Engineer: An asparagine near the start of a helix, with a tyrosine beside it, marks the binding site on this target, a DUF7674 domain-containing protein from Pseudoalteromonas luteoviolacea.

The target sequence is: MTSNQVVELVVSKCSLIADKWLEHRAFWGDSVAGVYNDINVVAHYLVELYELGQAGDFEAIFDAVESVLVKAEDEVKTLIIVGLFEDIQNIASHKVFSYEPFEKWLGPISRKYWHDIGVFWEQK

The starting design, a 70-residue minibinder, is: MTREEKVERIREWVGEGYEHMLEFLAENYPEVVELMYEIINSDADEQTKEKAIYEILEATRGEYIEWRKQ

Predicted structure:
């Protein structure tokens, strides 16, 4: 599975972000945003959905992410951890609810990496 | 304007989620922060500026990732 396929997998599990995703793609047109920029946009959409109480797809999204983490090569794992998870944490940390509520949808491998991000930044 | 103030202006422009990336760049590649700040304040249209800024962030992502491993 490639990095671009991870981004599209997450988007495919969440119909509520489809229009916003199409707007993001239209902005770049024939150009390439990059997978880390793409995943940042997805992270913003997910935090917004949580804020609105519209997290109905989150179990499916994070189950798919967990399945990818089990088998992924390092490049794809890095995109999920340093891209998706770190971005969600950074964006949500500015909100009253912060990022801890997202743990309820994380599988065991995701949860380990999610906690490792916090440990890394506390040591810096 | 201080480097920290320039970073804050860039963060406002790109949105949240790039905080650690921008801190890394300010510490290790301050010339990249200066370039992004110059682009934001240039006469180019907003779409051209946005694409250039996000392209720079994506292009330097590898350096951030290697730094993260240390």
């Amino acid at each position: 599975m490639t990095s671009n396929q991870v981004v599209e997998l997450v988007v495919s599990k969440c119909s509520l972000i489809a229009d916003k995703w199409l707007e993001h793609r239209a902005f770049w047109g024939d150009s390439v945003a990059g997978v880390y920029n793409d995943i940042n946009v997805v992270a913003h959409y997910l935090v917004e959905l949580y804020e609105l109480g519209q997290a109905g797809d989150f179990e499916a999204i994070f189950d798919a992410v967990e399945s990818v983490l089990v088998k992924a090569e390092d490049e794809v794992k890095t995109l999920i951890i340093v891209g998706l998870f770190e971005d969600i944490q950074n964006i949500a940390s500015h909100k009253v609810f912060s990022y801890e509520p997202f743990e309820k949808w994380l599988g065991p491998i995701s949860r380990k990496y999610w906690h490792d991000i916090g440990v890394f930044w506390e040591q810096k | 304007m201080t480097r920290e103030e320039k970073v804050e202006r860039i963060r406002e422009w790109v949105g949240e989620g790039y905080e650690h990336m921008l801190e890394f760049l300010a510490e290790n590649y301050p010339e990249v922060v200066e370039l992004m700040y110059e682009i934001i304040n240039s006469d180019a249209d907003e779409q051209t500026k946005e694409k250039a800024i996000y392209e720079i962030l994506e292009a330097t992502r590898g350096e951030y990732i290697e730094w993260r491993k240390q």

Analyst: All the structures and binding changes here are computed predictions, with no laboratory measurement behind them.

Engineer: The first step makes E19T, H20L and E58T in the binder. E19 hydrogen-bonds to target H94, while H20 bonds to N90 and rests against E86 and W121. E58 bonds to the target backbone at V35, Y36 and N37. How does the result compare with the start?

Analyst: It is predicted to bind worse. T19 only grazes the target, L20 keeps its packing without the bond, and T58 bonds to target N37 and the A33 backbone instead. Lost polar contacts may explain it, but no single mutation can be blamed.

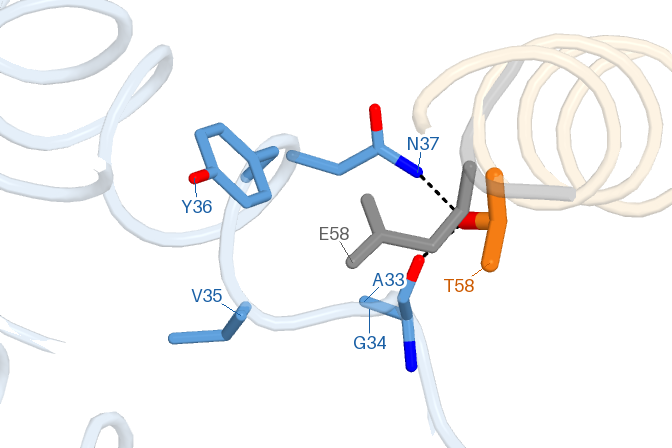
Binder E58T beside target A33 to N37, with the old side chain gray, the new one orange and target residues blue. Dashes in these pictures mark polar contacts in a single prediction; the text follows the consensus of the predictions, so the two can differ.

Engineer: Do R11Q, Y18F and E58N help or hurt? Binder R11 has no lasting target contact, loop residue Y18 bonds to target N37 and touches N40, and E58 holds that backbone stretch.

Analyst: They hurt badly in the prediction. F18 still meets N40 but has no hydroxyl for N37, and N58 hardly reaches the target. Backbone NH groups at the start of a helix suit a carboxylate, so a shorter, neutral amide is probably a poor substitute.

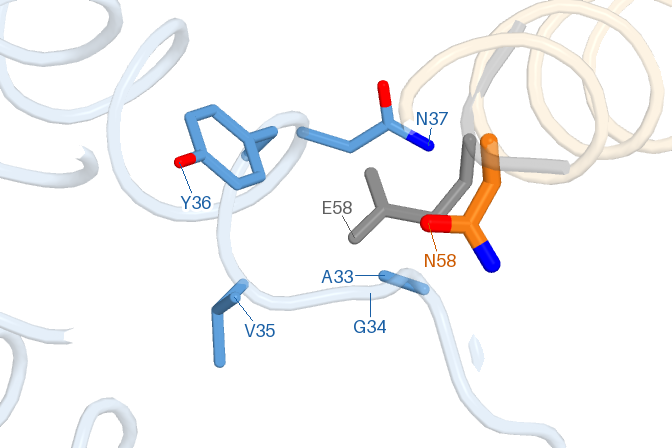
Binder E58N beside target A33 to N37.

Engineer: How does a variant with H20R, E50W and Y54I stack up? Binder H20 bonds to target N90, E50 lies against F27, and Y54 covers W28 and N37, bonding to N37 through its own backbone.

Analyst: It is modelled behind the start. W50 touches both F27 and W28, but R20 and I54 lose their predecessors' hydrogen bonds, and binder E58 stops packing against N37. The extra aromatic contact apparently cannot make up for that.

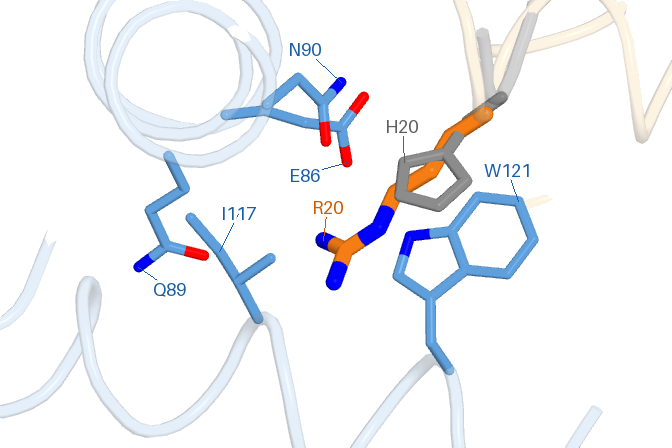
Binder H20R among target E86, N90 and W121.

Engineer: Binder Q47, in helix 4, leans on target F27. Is binding better with Q47K?

Analyst: No, it is predicted to be about the same, so the start remains the best design so far. K47 still meets F27, although binder K51 loses its bond to that residue's backbone. Either side chain can probably offer the ring its methylene groups.

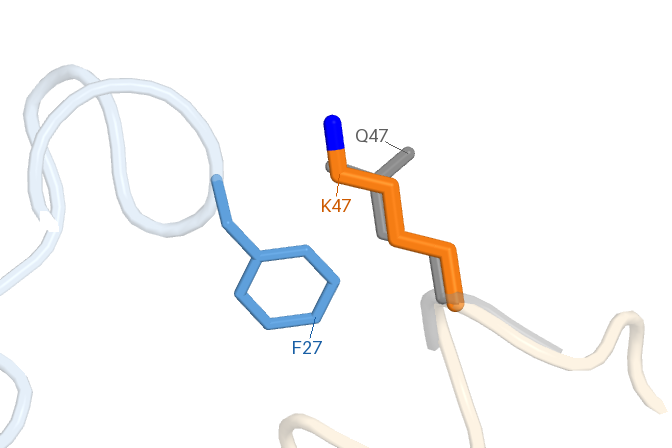
Binder Q47K beside target F27.

Engineer: Can E16H with Y18L be regarded as beneficial? In the binder's loop, E16 touches target I91 and H94 and bonds through its backbone to H44, while Y18 meets N37 and N40.

Analyst: Yes, the pair improves predicted binding and is carried forward. H16 keeps the H44 and H94 contacts, L18 only brushes the target, and binder H20 gains bonds to target E86 and W121. The altered loop may seat neighbouring helix 2 better.

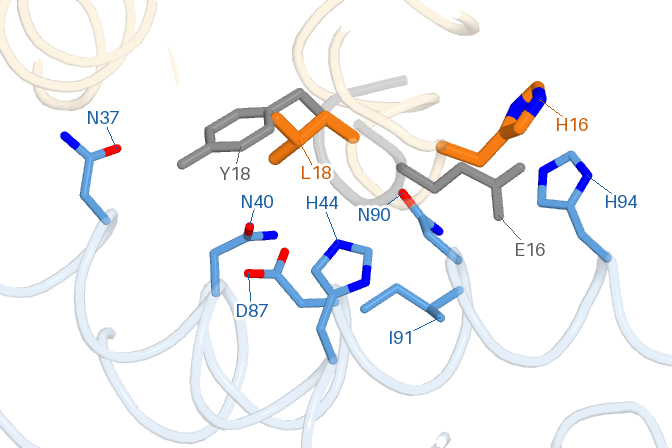
Binder E16H and Y18L near target N37, N40, H44 and H94.

Engineer: Binder I65, in helix 4, sits against target Y36 and T78. Following I65W, how does binding compare with the best design so far?

Analyst: It is computed to be far worse. W65 bonds to T78 and touches target V82, but leaves Y36. The indole is probably too bulky for a spot that suits a compact hydrophobic side chain.

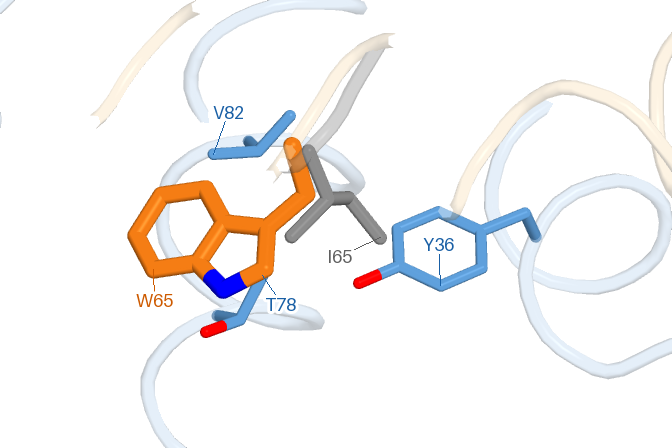
Binder I65W with target Y36, T78 and V82.

Engineer: Do E50S, E55Q and E58R help or hurt? These binder glutamates meet target F27, W28 and the V35 to N37 backbone, respectively.

Analyst: They hurt predicted binding severely. No reliable bound arrangement emerges, so there are no new contacts to read. One plausible cause is that arginine brings positive charge and hydrogen-bond donors to a backbone that needs an acceptor.

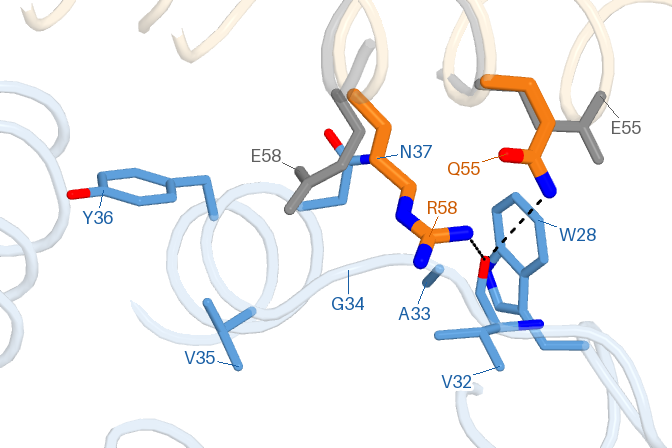
Binder E58R and E55Q with target W28 and V32 to N37.

Engineer: How does the H20M, K51V and R61F variant stack up? Binder H20 now bonds to target E86 and W121. K51 spans target F27 and W28 and bonds to the F27 backbone, and R61 rests on Y36.

Analyst: It falls far behind in the prediction. F61 keeps Y36, but M20 and V51 make only packing contacts. The binder shifts, and its E58 loses the bonds to target V35 and Y36. The polar side chains may help hold the binder in register.

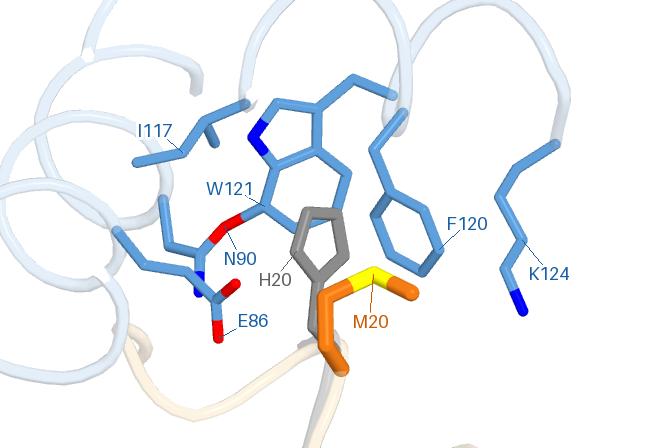
Binder H20M near target E86, N90, F120 and W121.

Engineer: Binder T60, in helix 4, has no persistent contact with the target. Does the design bind better with T60M?

Analyst: Yes, it is predicted to, and M60 is kept. It makes no steady contact either, though binder H20 gains a bond to target N90. The contacts offer no direct explanation, but methionine favors helices more than threonine does and may steady this one.

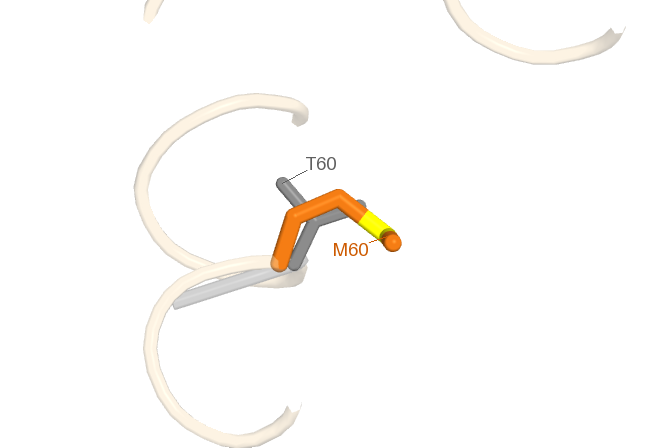
Binder T60M, with no target residue near enough to draw.

Engineer: Binder L18 only skims target N40 and N90. Is the reversal, L18Y, beneficial?

Analyst: No, it is inconsequential for modelled binding, so it is not adopted in this step. Y18 regains the N37 bond and N40 packing, while binder H16 and E19 lose backbone bonds to target H44 and N90. These may cancel out, which also suggests that E16H drove the earlier loop gain.

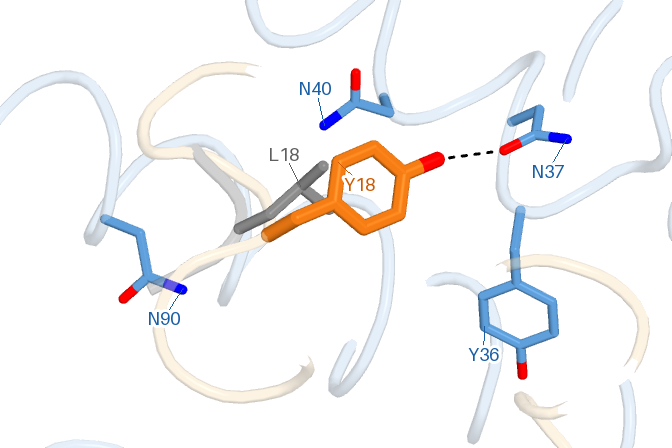
Binder L18Y near target N37, N40 and N90.

Engineer: Following H16F, K51S and E58D, how does binding compare? Binder H16 bonds to target H44 and H94, K51 spans F27 and W28, and E58 caps the helix at V35 to N37.

Analyst: It is expected to be much worse. F16 loses the H94 bond, and S51 and D58 make only glancing contact. Aspartate keeps the charge, so reach probably matters too, although the other mutations may share the blame.

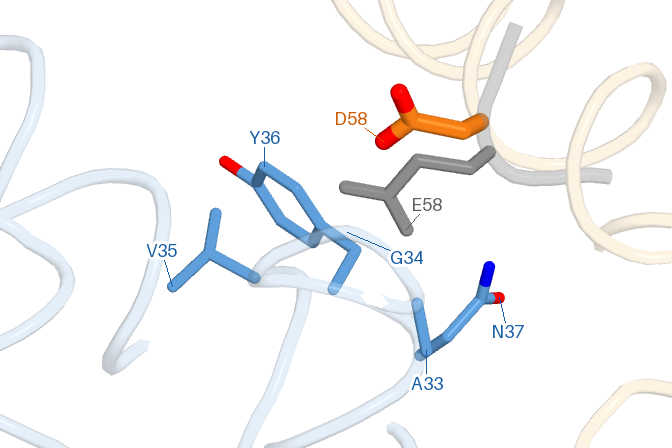
Binder E58D beside target A33 to N37.

Engineer: Do L18Y, E50K and W67F help or hurt? Binder L18 skims target N40 and N90, E50 touches F27, and W67 lies against F120, W121 and K124.

Analyst: They help in the prediction, and all three join the best design so far. Y18 bonds to N37, K50 barely meets F27, and F67 keeps the tryptophan's partners. Binder G17 gains a backbone bond to target N90, and R68 now packs against E86. Since L18Y alone is neutral, the gain presumably needs at least one of the others, perhaps through a better-fitting ring or added positive charge near an acidic target.

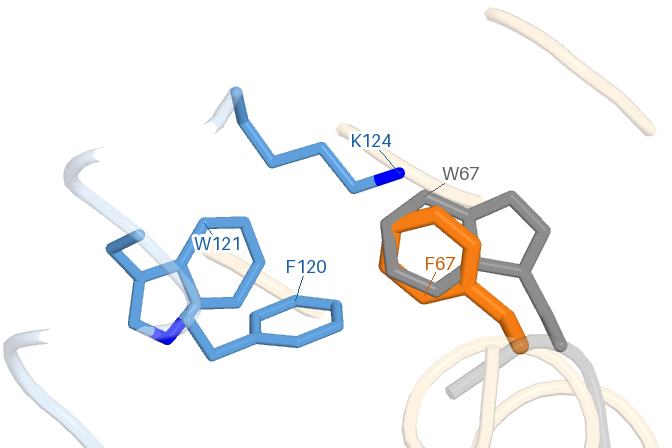
Binder W67F against target F120, W121 and K124.

Engineer: Where does a variant with R3Y, Y54P and E63A stand against that design? Binder R3 and E63 have no regular target partners, while Y54 covers target W28 and N37.

Analyst: It is computed to be behind. Y3 and A63 stay out of the interface, and P54 keeps W28 but loses N37. Proline removes the aromatic surface and may also distort helix 4.

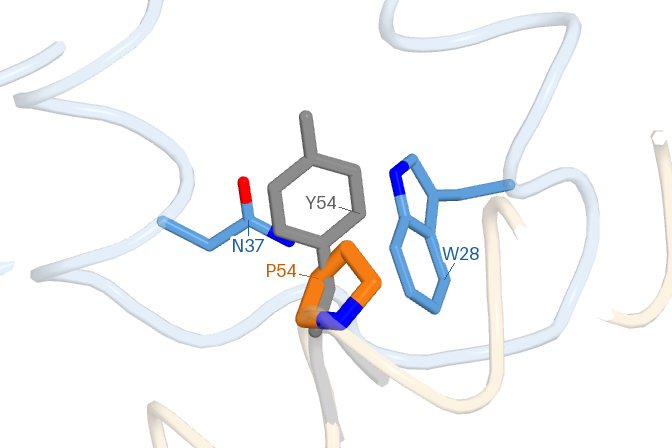
Binder Y54P with target W28 and N37.

Engineer: Is binding better with R11S, G15E and R61K? Of the binder residues replaced, only R61 has a steady partner, target Y36.

Analyst: No, predicted binding is about the same, and none is kept. S11 stays clear, E15 grazes target H44, and K61 still lies on Y36. Lysine's long chain can probably stand in for arginine's against the ring.

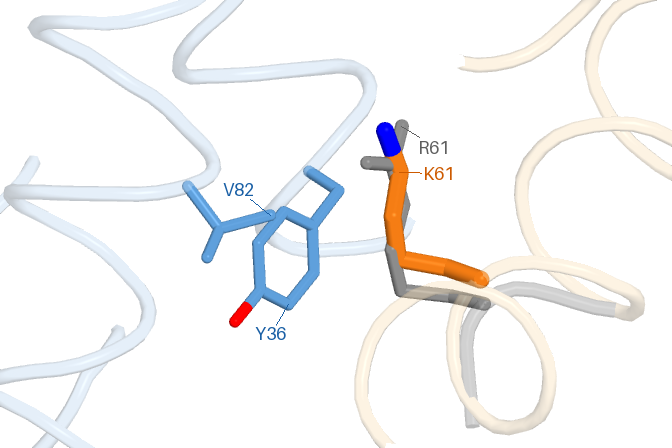
Binder R61K near target Y36 and V82.

Engineer: Can G15E with E55Q be counted as beneficial? Binder G15 sits in the loop without a firm contact, and E55 rests against target W28.

Analyst: No, the pair is predicted to be detrimental. E15 packs against target H44 and Q55 keeps W28, but binder G17 loses its N90 bond and R68 its packing on E86. Both losses also occur in the previous, neutral step, so they explain little. The missing charge at 55 is a possible cause.

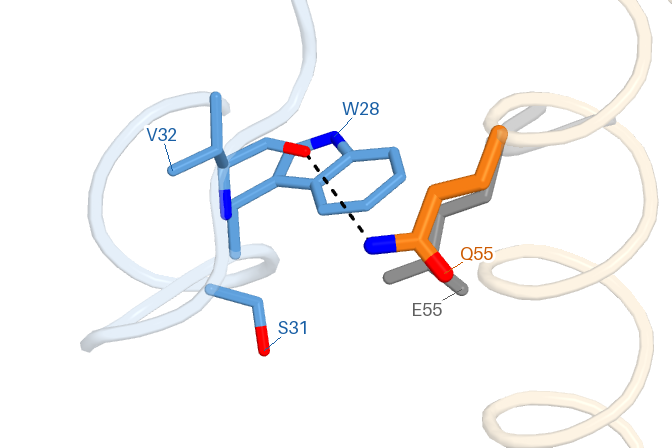
Binder E55Q near target W28, S31 and V32.

Engineer: Following G15E, M21Q and E55Q together, how does binding compare with the best design so far? Binder M21, in helix 2, lacks a steady target contact, as does G15, while E55 meets W28.

Analyst: It is modelled as far worse. E15 and Q55 touch the same partners as before and Q21 has none, while the loop's contacts rearrange. Only M21Q separates this from the previous step, so the methionine may support the binder's own fold.

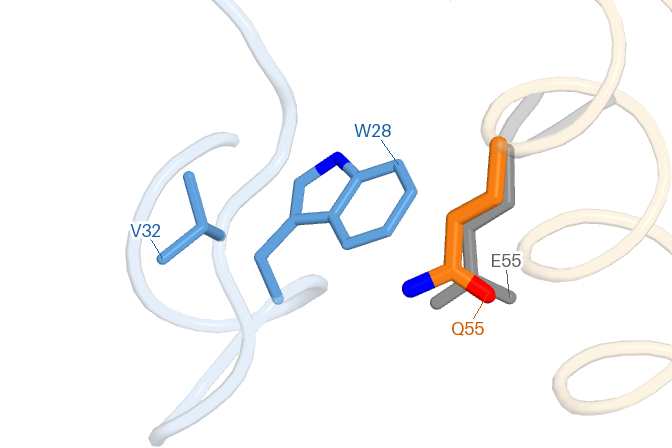
Binder E55Q beside target W28 and V32.

Engineer: Does pairing Y54P with E55Q help or hurt? Both binder residues touch target W28, and Y54 also meets N37.

Analyst: It hurts predicted binding. Both new residues keep W28, P54 retains the backbone bond to N37, and Q55 adds a bond to the backbone of target V32. However, neither P54 nor binder E58 packs against N37, which suggests a looser fit there.

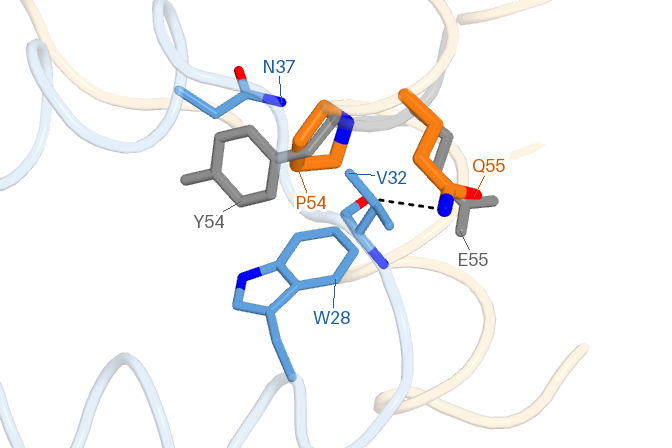
Binder Y54P and E55Q with target W28, V32 and N37.

Engineer: Is Y54P beneficial by itself, replacing the binder ring that covers target W28 and N37?

Analyst: No, it is detrimental in the prediction. P54 keeps W28 and the backbone bond to N37, but binder E58 loses its N37 packing and K51 its bond to target F27. Proline alone is enough for a loss, whether through the missing ring or a disturbed helix.

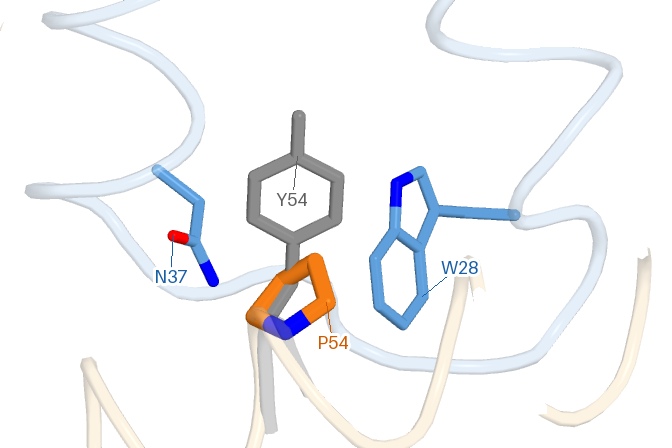
Binder Y54P beside target W28 and N37.

Engineer: Which design is best overall?

Analyst: The one carrying E16H, E50K, T60M and W67F, with position 18 back to tyrosine. It is predicted to bind far better than the start, with a confidently modelled interface.

Its sequence is: MTREEKVERIREWVGHGYEHMLEFLAENYPEVVELMYEIINSDADEQTKKKAIYEILEAMRGEYIEFRKQ

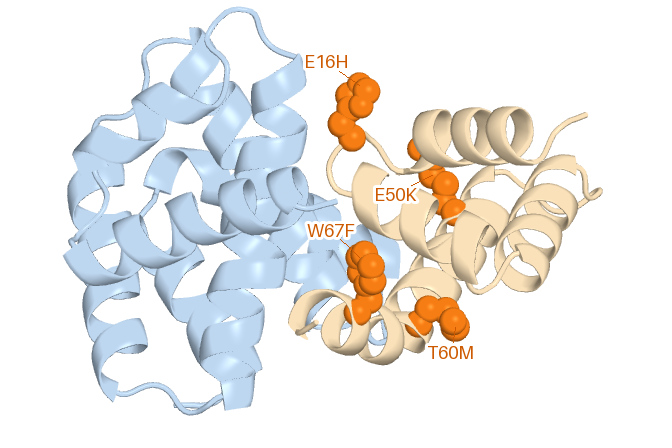
The final complex, with the target pale blue, the binder pale orange and the side chains that differ from the start as orange spheres.

Engineer: What does this target want from a binder?

Analyst: The predictions favor a glutamate at binder position 58 that reaches the target backbone at V35 to N37. Every replacement fares worse, though always alongside other mutations. Along the same helix, they favor K51, Y54 and E55 around target F27 and W28, compact I65 against Y36 and T78, an aromatic ring at 67 beside F120 and W121, and Y64 and R68 as polar partners for E86. Lysine appears tolerated at 47 and 61.

In the binder's loop and helix 2, they favor histidines at 16 and 20, facing target H94 and W121, with tyrosine or leucine at 18. Methionines at 21 and 60 are favored even without steady target contact. They argue against tryptophan at 65, proline at 54 and, less certainly, stripping the polar groups from 20 and 51 or shortening, neutralizing or reversing the charge of the side chain at 58.